# A nanobody against a NIPSNAP family protein

The target was a NIPSNAP family protein from Bacillaceae, possibly a single domain of it. The site was a mostly helical surface, bordered by strands and a loop. The binder was a 118-residue nanobody, numbered sequentially along its chain rather than by an antibody scheme. All structures and binding effects described here were computed, and none was measured.

Target sequence: MIYELREYVASEDKVEALHKRFKDSTLPIFEKHHIVVKGFWTDHQNPGKLVYLCQFNSIEEQKAAWRSFGSDPEWIKIKQVSEANGSLVTSMTSTLLDPVDYTPQP

Starting nanobody: QVQLVETGGGLVQPGGSLKLSCAASGSIDDDFVVGWYRQAPGKQRELVATMLGDRVIISEDSVKGRFTISRDNAKNTVYLQMNSLKPEDTAVYYCNAYDVEGPYETYWGQGTQVTVSS

In silico complex, binder last:
């Protein structure tokens, strides 16, 4: 089991557009490609920064899931249309995380 | 960082052919989706074709059978072979690339003009 923390910085004036794309398109397509999201947040002091946590069974499955997502024709077309007037994201970081055994369970 | 430069555009008569090249300054390997887009005057940029590795993912219906995307990883270059050109194909043609596994930053070239004039 491995987790991935992704942090996206929205382009100027694109914060709402980025969130709308995630809600309407990106999340359903994540499900198609087995990208399990554990949560979405914004940075309290920087609302243009979107943060989300993914869960995968292994590093190999994490790589395969992003490859299948990024090359999905449905996603490619949505990205092209939504970014007709510029990218929605100016930067992204990814941190791979190993679970520890003391995390409280609900 | 990847820089992309398109070449091969020009003026051509209807029915003619052109081959566009997109040279990359950095390595664009099999983890990159590469593509050709075009923007006609007064229109939005539209997708022409994309590929990942040696697999074509998208070929726009209006260009199917006439345009072929290809790549040569040894030369770090993406191509668009355009045959049976029509006045409607007149546009600035852009190549782009992004890494499916890394940051989803999309790299764009500056474009090359293709004009199909009777």
């Amino acid at each position: 089991m491995i987790y991935e923390l992704r942090e996206y910085v929205a382009s100027e004036d694109k914060v709402e557009a980025l969130h709308k794309r995630f809600k309407d398109s990106t999340l359903p397509i994540f499900e198609k490609h087995h990208i399990v999201v554990k949560g979405f947040w914004t940075d309290h002091q920087n609302p243009g920064k979107l943060v989300y946590l993914c869960q995968f069974n292994s590093i190999e499955e994490q790589k395969a899931a992003w490859r299948s997502f990024g090359s999905d024709p449905e996603w490619i077309k949505i990205k092209q249309v939504s970014e007709a007037n510029g990218s929605l994201v100016t930067s992204m970081t990814s941190t791979l995380l190993d679970p520890v055994d003391y995390t409280p369970q609900p | 960082q990847v820089q992309l430069v398109e070449t091969g555009g020009g003026l051509v008569q209807p029915g003619g052919s052109l081959k566009l090249s997109c040279a990359a300054s950095g390595s664009i390997d099999d983890d990159f989706v590469v593509g050709w887009y075009r923007q006609a005057p007064g229109k939005q940029r539209e997708l022409v074709a994309t590929m990942l590795g040696d697999r074509v993912i998208i070929s726009e219906d209006s260009v199917k059978g006439r345009f072929t995307i290809s790549r040569d990883n040894a030369k770090n270059t993406v191509y668009l072979q355009m045959n049976s050109l029509k006045p409607e194909d007149t546009a600035v043609y852009y190549c782009n690339a992004y890494d499916v596994e890394g940051p989803y930053e999309t790299y764009w070239g500056q474009g090359t003009q293709v004009t199909v004039s009777s």

Each step was made on the best design so far and compared with it. Substitutions always refer to the binder.

## CDR3 and CDR2 along the helical face

The first step, T106S, left predicted binding about the same. In CDR3, Thr106 had hydrogen-bonded to target Lys79, whereas serine only grazed it, suggesting that this bond contributed little. The starting design was retained.

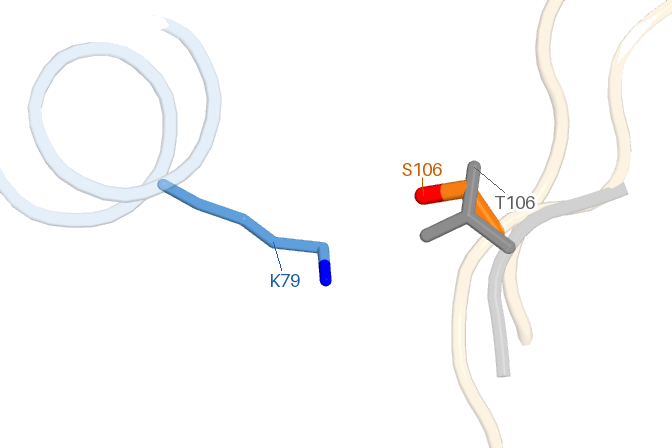
T106S beside target Lys79, with the old side chain gray, the new one orange and target residues blue. The close-ups each come from a single predicted structure, whose polar contacts are dashed; a bond that most other predictions lack is treated as absent in the text.

E101S also came out level in the prediction and was not kept. The CDR3 glutamate had merely brushed target Arg6, Lys63, Trp66 and Arg67, and serine made no lasting contact. Despite its positive neighbors, the acid apparently added little.

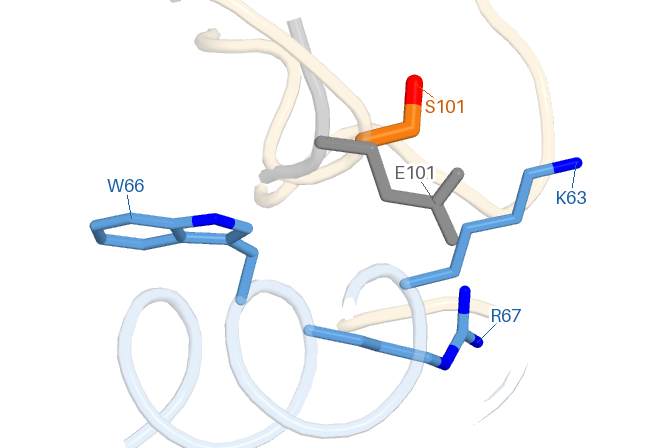
E101S with target Lys63, Trp66 and Arg67.

I57L, in CDR2, was expected neither to help nor to hurt, and was dropped. Isoleucine had rested against target Ser71, Pro73 and Ile76. Leucine, equally large but differently branched, kept only Ser71, so the exact fit seemed forgiving.

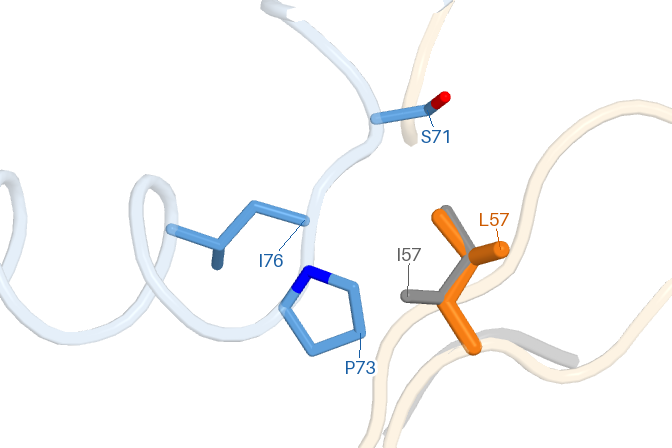
I57L with target Ser71, Pro73 and Ile76.

T50W + Y98S came out far behind in the prediction, with no reliable binding pose. Thr50 in CDR2 had hardly reached target Ile76, while Tyr98 in CDR3 had packed against target Lys79 and hydrogen-bonded to the Gly70 backbone. Added bulk, the lost ring, or both could have been responsible.

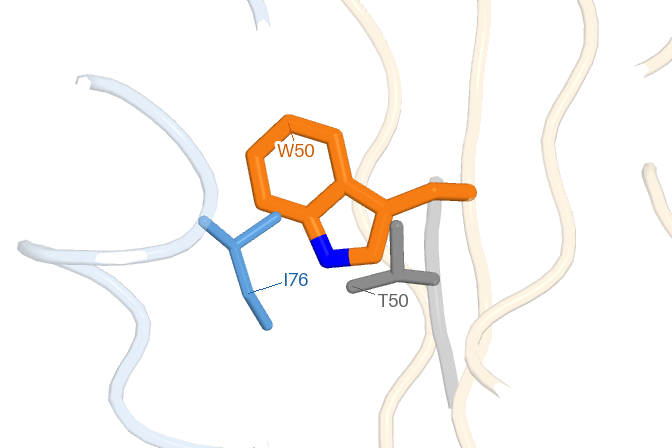
T50W near target Ile76.

Y98L alone was predicted to diminish binding. Leucine still lay against target Lys79 but could not make the bond to Gly70. The pose shifted, and the backbone of binder Asp30 lost its bond to target Arg67. An aliphatic side chain seemed a poor replacement for tyrosine here.

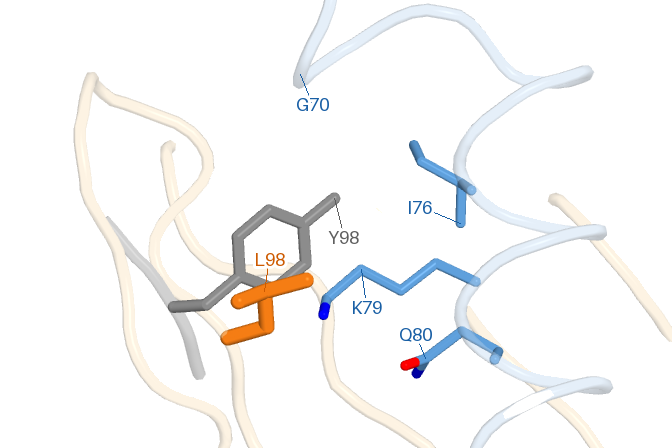
Y98L with target Gly70, Ile76, Lys79 and Gln80.

## CDR3 and CDR1 near target Arg67 and Ser71

V100P made no real difference to the prediction and was set aside. Proline covered target Arg67 and Gly70 as valine had. Binder Asp31 and Glu101 gained contacts with Arg67, while binder Tyr104 left target Trp66 and Phe69.

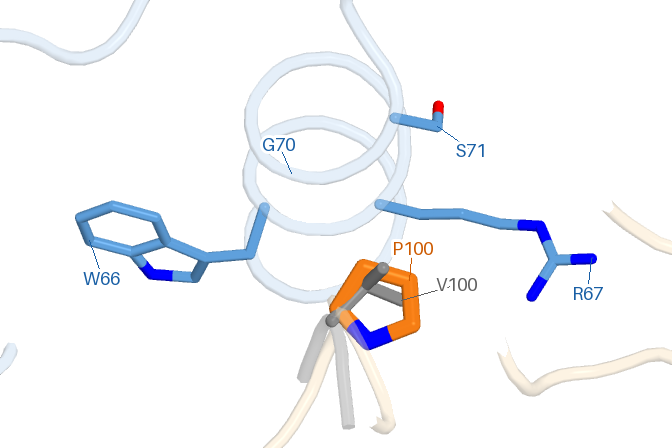
V100P with target Trp66, Arg67, Gly70 and Ser71.

V100N was expected to give a weaker binder. Asparagine hydrogen-bonded to the backbone of target Arg67 and Ser71, but lost valine's packing on Gly70, and binder Asp30 and Leu52 lost contacts with Arg67. The position probably suited compact nonpolar residues, since a polar group must give up water to enter an interface.

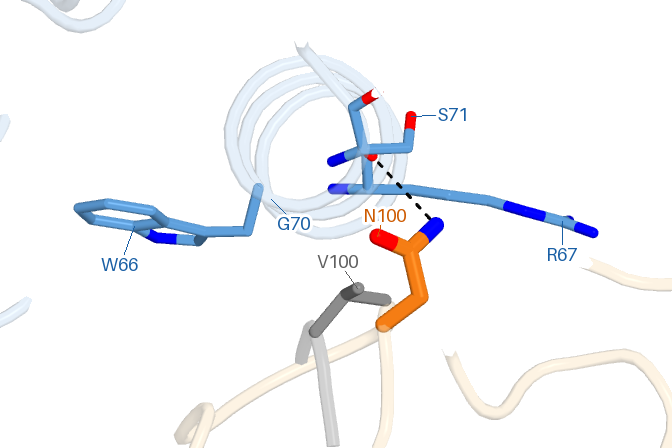
V100N with target Trp66, Arg67, Gly70 and Ser71.

V33F, in CDR1, was predicted to diminish binding sharply, and no dependable pose emerged. Valine had sat against target Ser71, where there was probably no room for a ring. The starting design remained the best design so far.

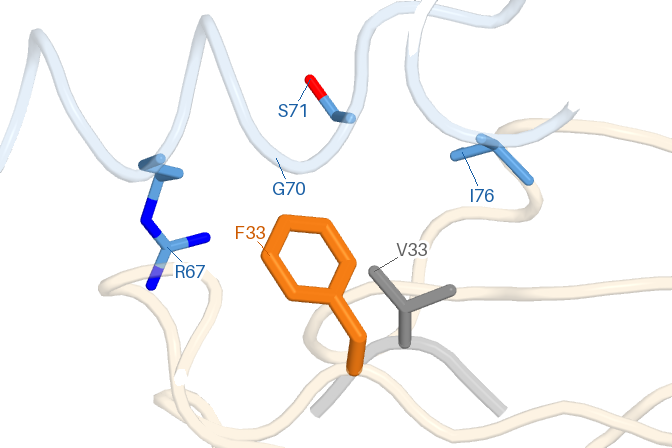
V33F with target Arg67, Gly70, Ser71 and Ile76.

## The CDR3 tip and a CDR2 turn

Y104F came out ahead in the prediction and became the best design so far. Tyrosine had packed against target Trp66 and Phe69, whereas phenylalanine met Thr90. The pose shifted: binder Val33 moved from target Ser71 to Ile76 and Gln80, and framework Tyr37 bonded to the Gln80 backbone. Removing the hydroxyl may have allowed a better seating of the whole nanobody.

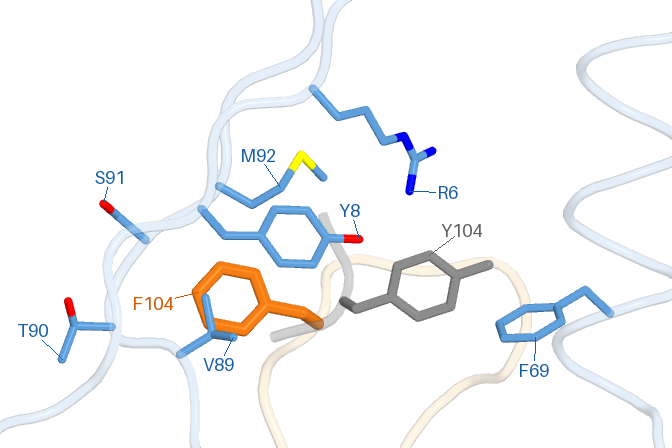
Y104F with target Tyr8, Phe69, Thr90 and Met92.

D54R + G102K was predicted to boost binding, and both substitutions were carried forward. Neither position, in CDR2 and CDR3 respectively, held a lasting target contact before or after. The backbone of binder Pro103 gained a hydrogen bond to target Lys79, perhaps through a change in loop shape, but the contacts did not reveal which substitution mattered.

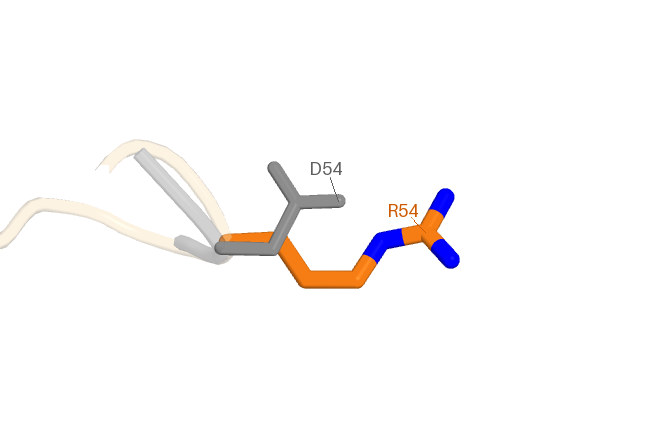
D54R, with no target residue close enough to draw.

## The surface around target Ile76 to Gln80

G35Q + T50P was expected to hurt considerably. In the best design so far, Thr50 packed against and hydrogen-bonded to target Gln80, which CDR1 Gly35 only skimmed. Gln35 now bonded to Gln80 and Pro50 met target Ile76, but the pose moved and binder Val33 and Tyr37 lost contacts with Gln80. Proline may also have distorted the binder's strand.

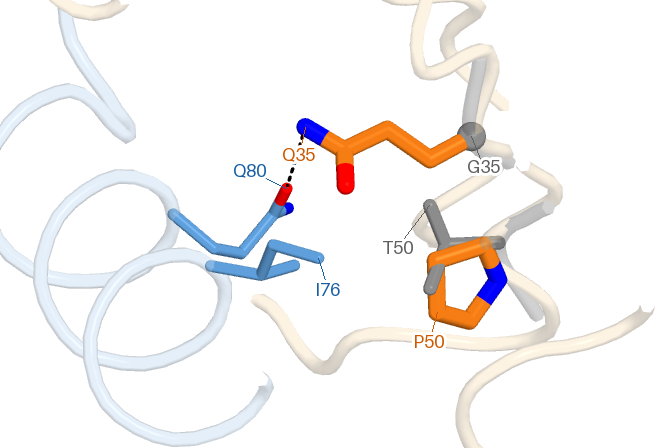
T50P and G35Q with target Ile76 and Gln80, the old binder laid onto the new pose.

T50Y + P103Q came out behind in the prediction. Tyr50 traded target Gln80 for Ile76 and Lys77, and binder Ile57 lost its hold on those two, as though crowded out. Gln103 kept proline's backbone bond to target Lys79 and added a bond to Trp75, without rescuing the pair.

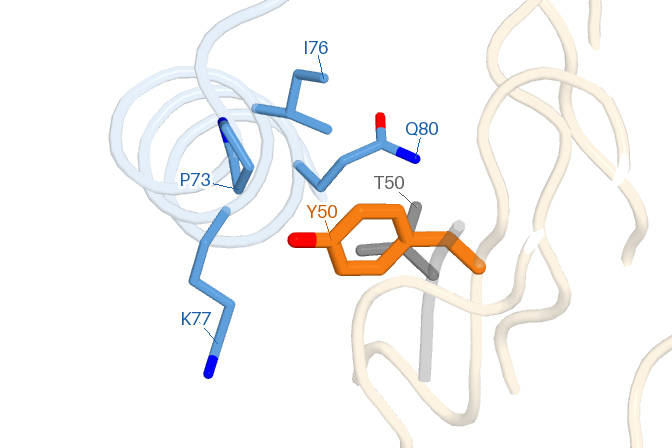
T50Y with target Pro73, Ile76, Lys77 and Gln80.

With G35D + T50A, predicted binding held steady, and the pair was not adopted. Alanine gave up threonine's contacts with target Gln80, while Asp35 formed a hydrogen bond there that glycine had lacked. One polar partner may have stood in for the other.

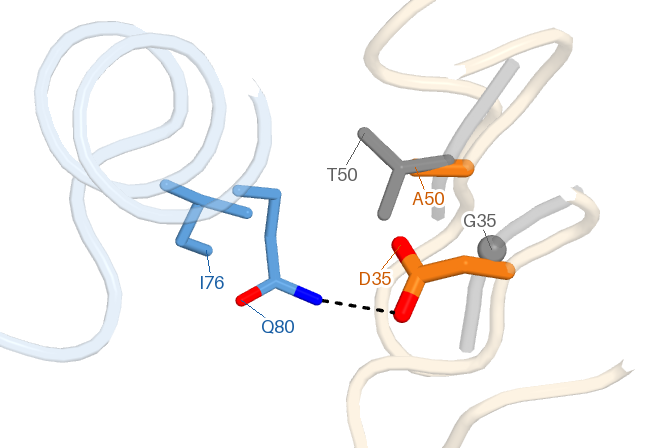
T50A and G35D with target Ile76 and Gln80.

Y98I + P103E was expected to make a much weaker binder. Tyr98 had spanned target Lys79 and Gln80, but isoleucine reached only Gln80. Glu103 exchanged the backbone bond to Lys79 for a salt bridge with target Arg6 and packing on Met92, while binder Asp31 lost its salt bridge to target Arg67. A new charge pair did not guarantee a better interface.

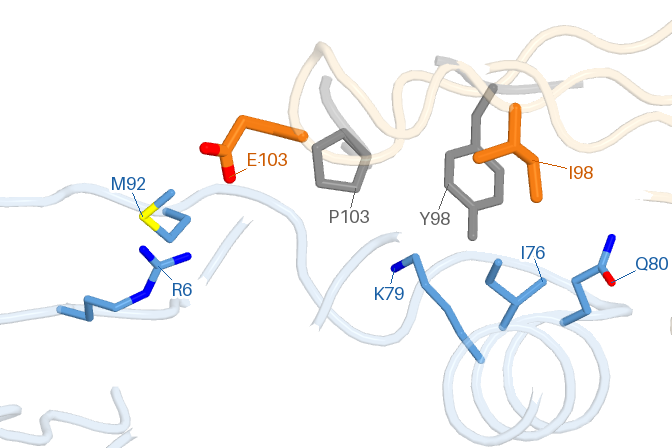
Y98I and P103E with target Arg6, Lys79, Gln80 and Met92.

## The far end of CDR2

S59D came out even in the prediction and was left out. Serine had only grazed target Lys77 and Val81, and aspartate formed no stable contact, even with that lysine. Packing on Lys77 simply passed from binder Ile57 to Ile58.

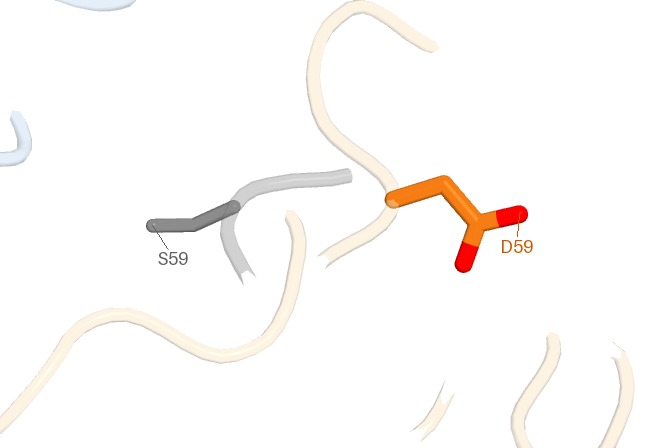
S59D, with the old binder laid onto the new pose and no target residue close enough to draw.

I57A + S59G was predicted to diminish binding. Ile57 had covered target Pro73, Ile76 and Lys77, and Ser59 had been marginal; neither replacement kept steady contact. The pose shifted, costing binder Val33 and Tyr37 contacts with target Gln80. Lost hydrophobic bulk was a plausible cause, although glycine's flexibility could have contributed.

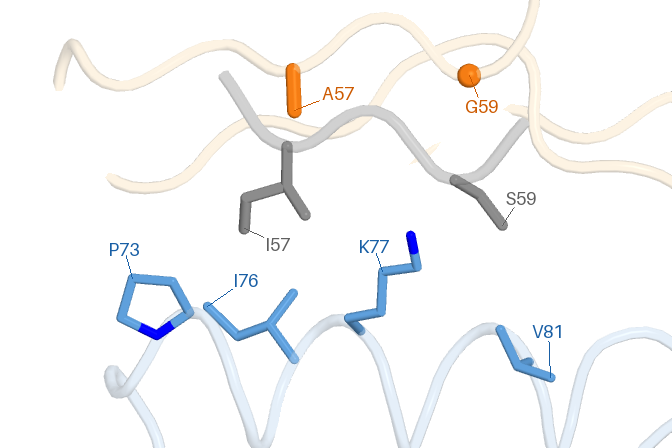
I57A and S59G with target Pro73, Ile76, Lys77 and Val81.

## CDR3 beside target Lys79

Y98P + P103V fell far behind in the prediction. Pro98 still touched target Lys79 and Gln80, while Val103 met target Phe69 but lacked proline's backbone bond to Lys79. In a shifted pose, binder Val33 and Tyr37 again lost contacts with Gln80. Moving a proline within CDR3 probably reshaped the loop.

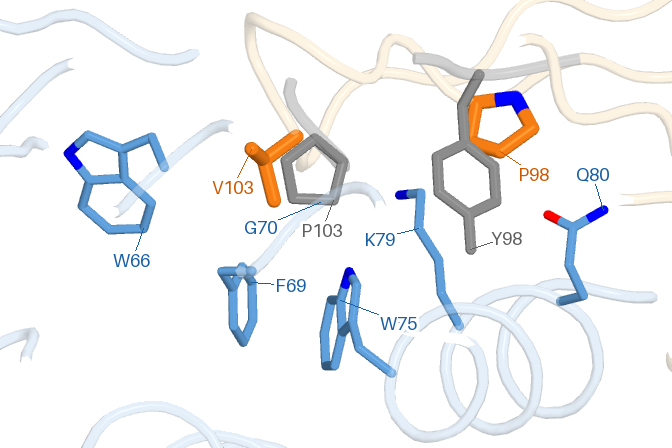
P103V and Y98P with target Phe69, Lys79 and Gln80, the old binder laid onto the new pose.

Y98F + T106S was expected to help and became the best design so far. Phenylalanine preserved tyrosine's packing on target Lys79 and Gln80, suggesting that the ring mattered more than its hydroxyl in this pose. Ser106 hydrogen-bonded to target Lys79 and Glu83, where threonine had by now only brushed Lys79. T106S had been neutral in the starting design, so either the context or Phe98 could explain the gain.

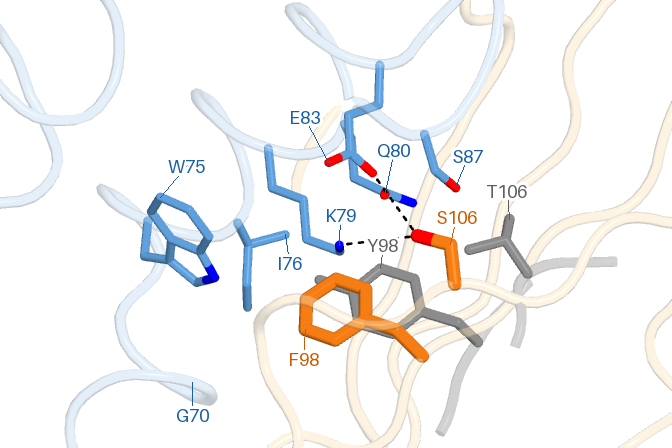
Y98F and T106S with target Lys79, Gln80 and Glu83.

## CDR1 and CDR2 at target Arg67

D31P + L52Y was predicted to diminish binding greatly and was discarded. Pro31 could not keep aspartate's salt bridge to target Arg67. Tyr52 retained leucine's packing on target Ser71 and Ile76 and bonded to Arg67, which also paired with binder Asp30. These replacements apparently fell short, as binder Val33 and Thr50 lost packing on target Gln80.

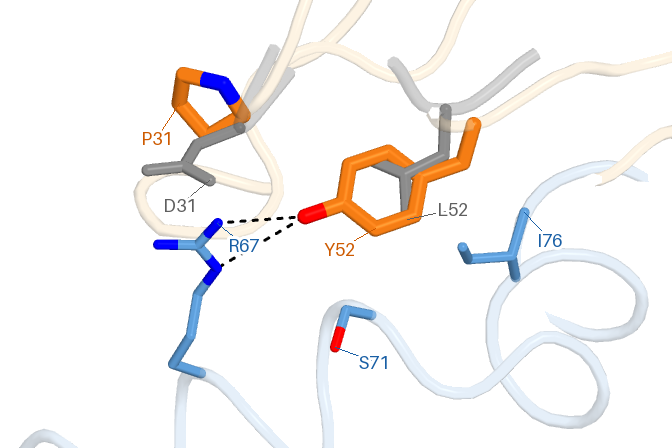
L52Y and D31P with target Arg67, Ser71 and Ile76.

## The whole interface

The best design overall carried D54R + Y98F + G102K + Y104F + S106 in place of Thr106. It came out far ahead of the start in the prediction, with a confidently modelled interface.

Final nanobody: QVQLVETGGGLVQPGGSLKLSCAASGSIDDDFVVGWYRQAPGKQRELVATMLGRRVIISEDSVKGRFTISRDNAKNTVYLQMNSLKPEDTAVYYCNAFDVEKPFESYWGQGTQVTVSS

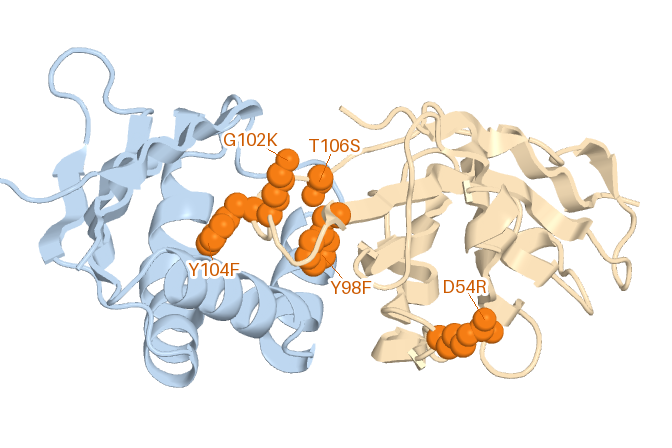
The final complex, with the target pale blue, the binder pale orange and the changed side chains as orange spheres.

The predictions favored a CDR3 with two aromatic anchors. In the final model, binder Phe104 lay among target Tyr8, Phe22, Thr26, Phe30, Phe69 and Trp75, a largely hydrophobic setting suited to a ring without a hydroxyl. Binder Phe98 covered target Lys79 and Gln80. The backbone of binder residues 103 to 105 bonded to Lys79, and the Ser106 hydroxyl reached both Lys79 and target Glu83.

Along the helical face, the models favored compact nonpolar residues at binder positions 33 and 100 and a larger aliphatic one at 57. Target Gln80 took polar partners in binder Tyr37, Thr50 and Asn96, while target Arg67 paired with the acids Asp31 and Glu101, although the latter had been dispensable at the start.

The predictions argued against a ring at binder position 33, asparagine at 100 and a nonaromatic residue at 98. On the less certain evidence of paired substitutions, they also disfavored bulk or proline at 50, replacing Pro103, trimming Ile57, and changing Asp31 and Leu52 together.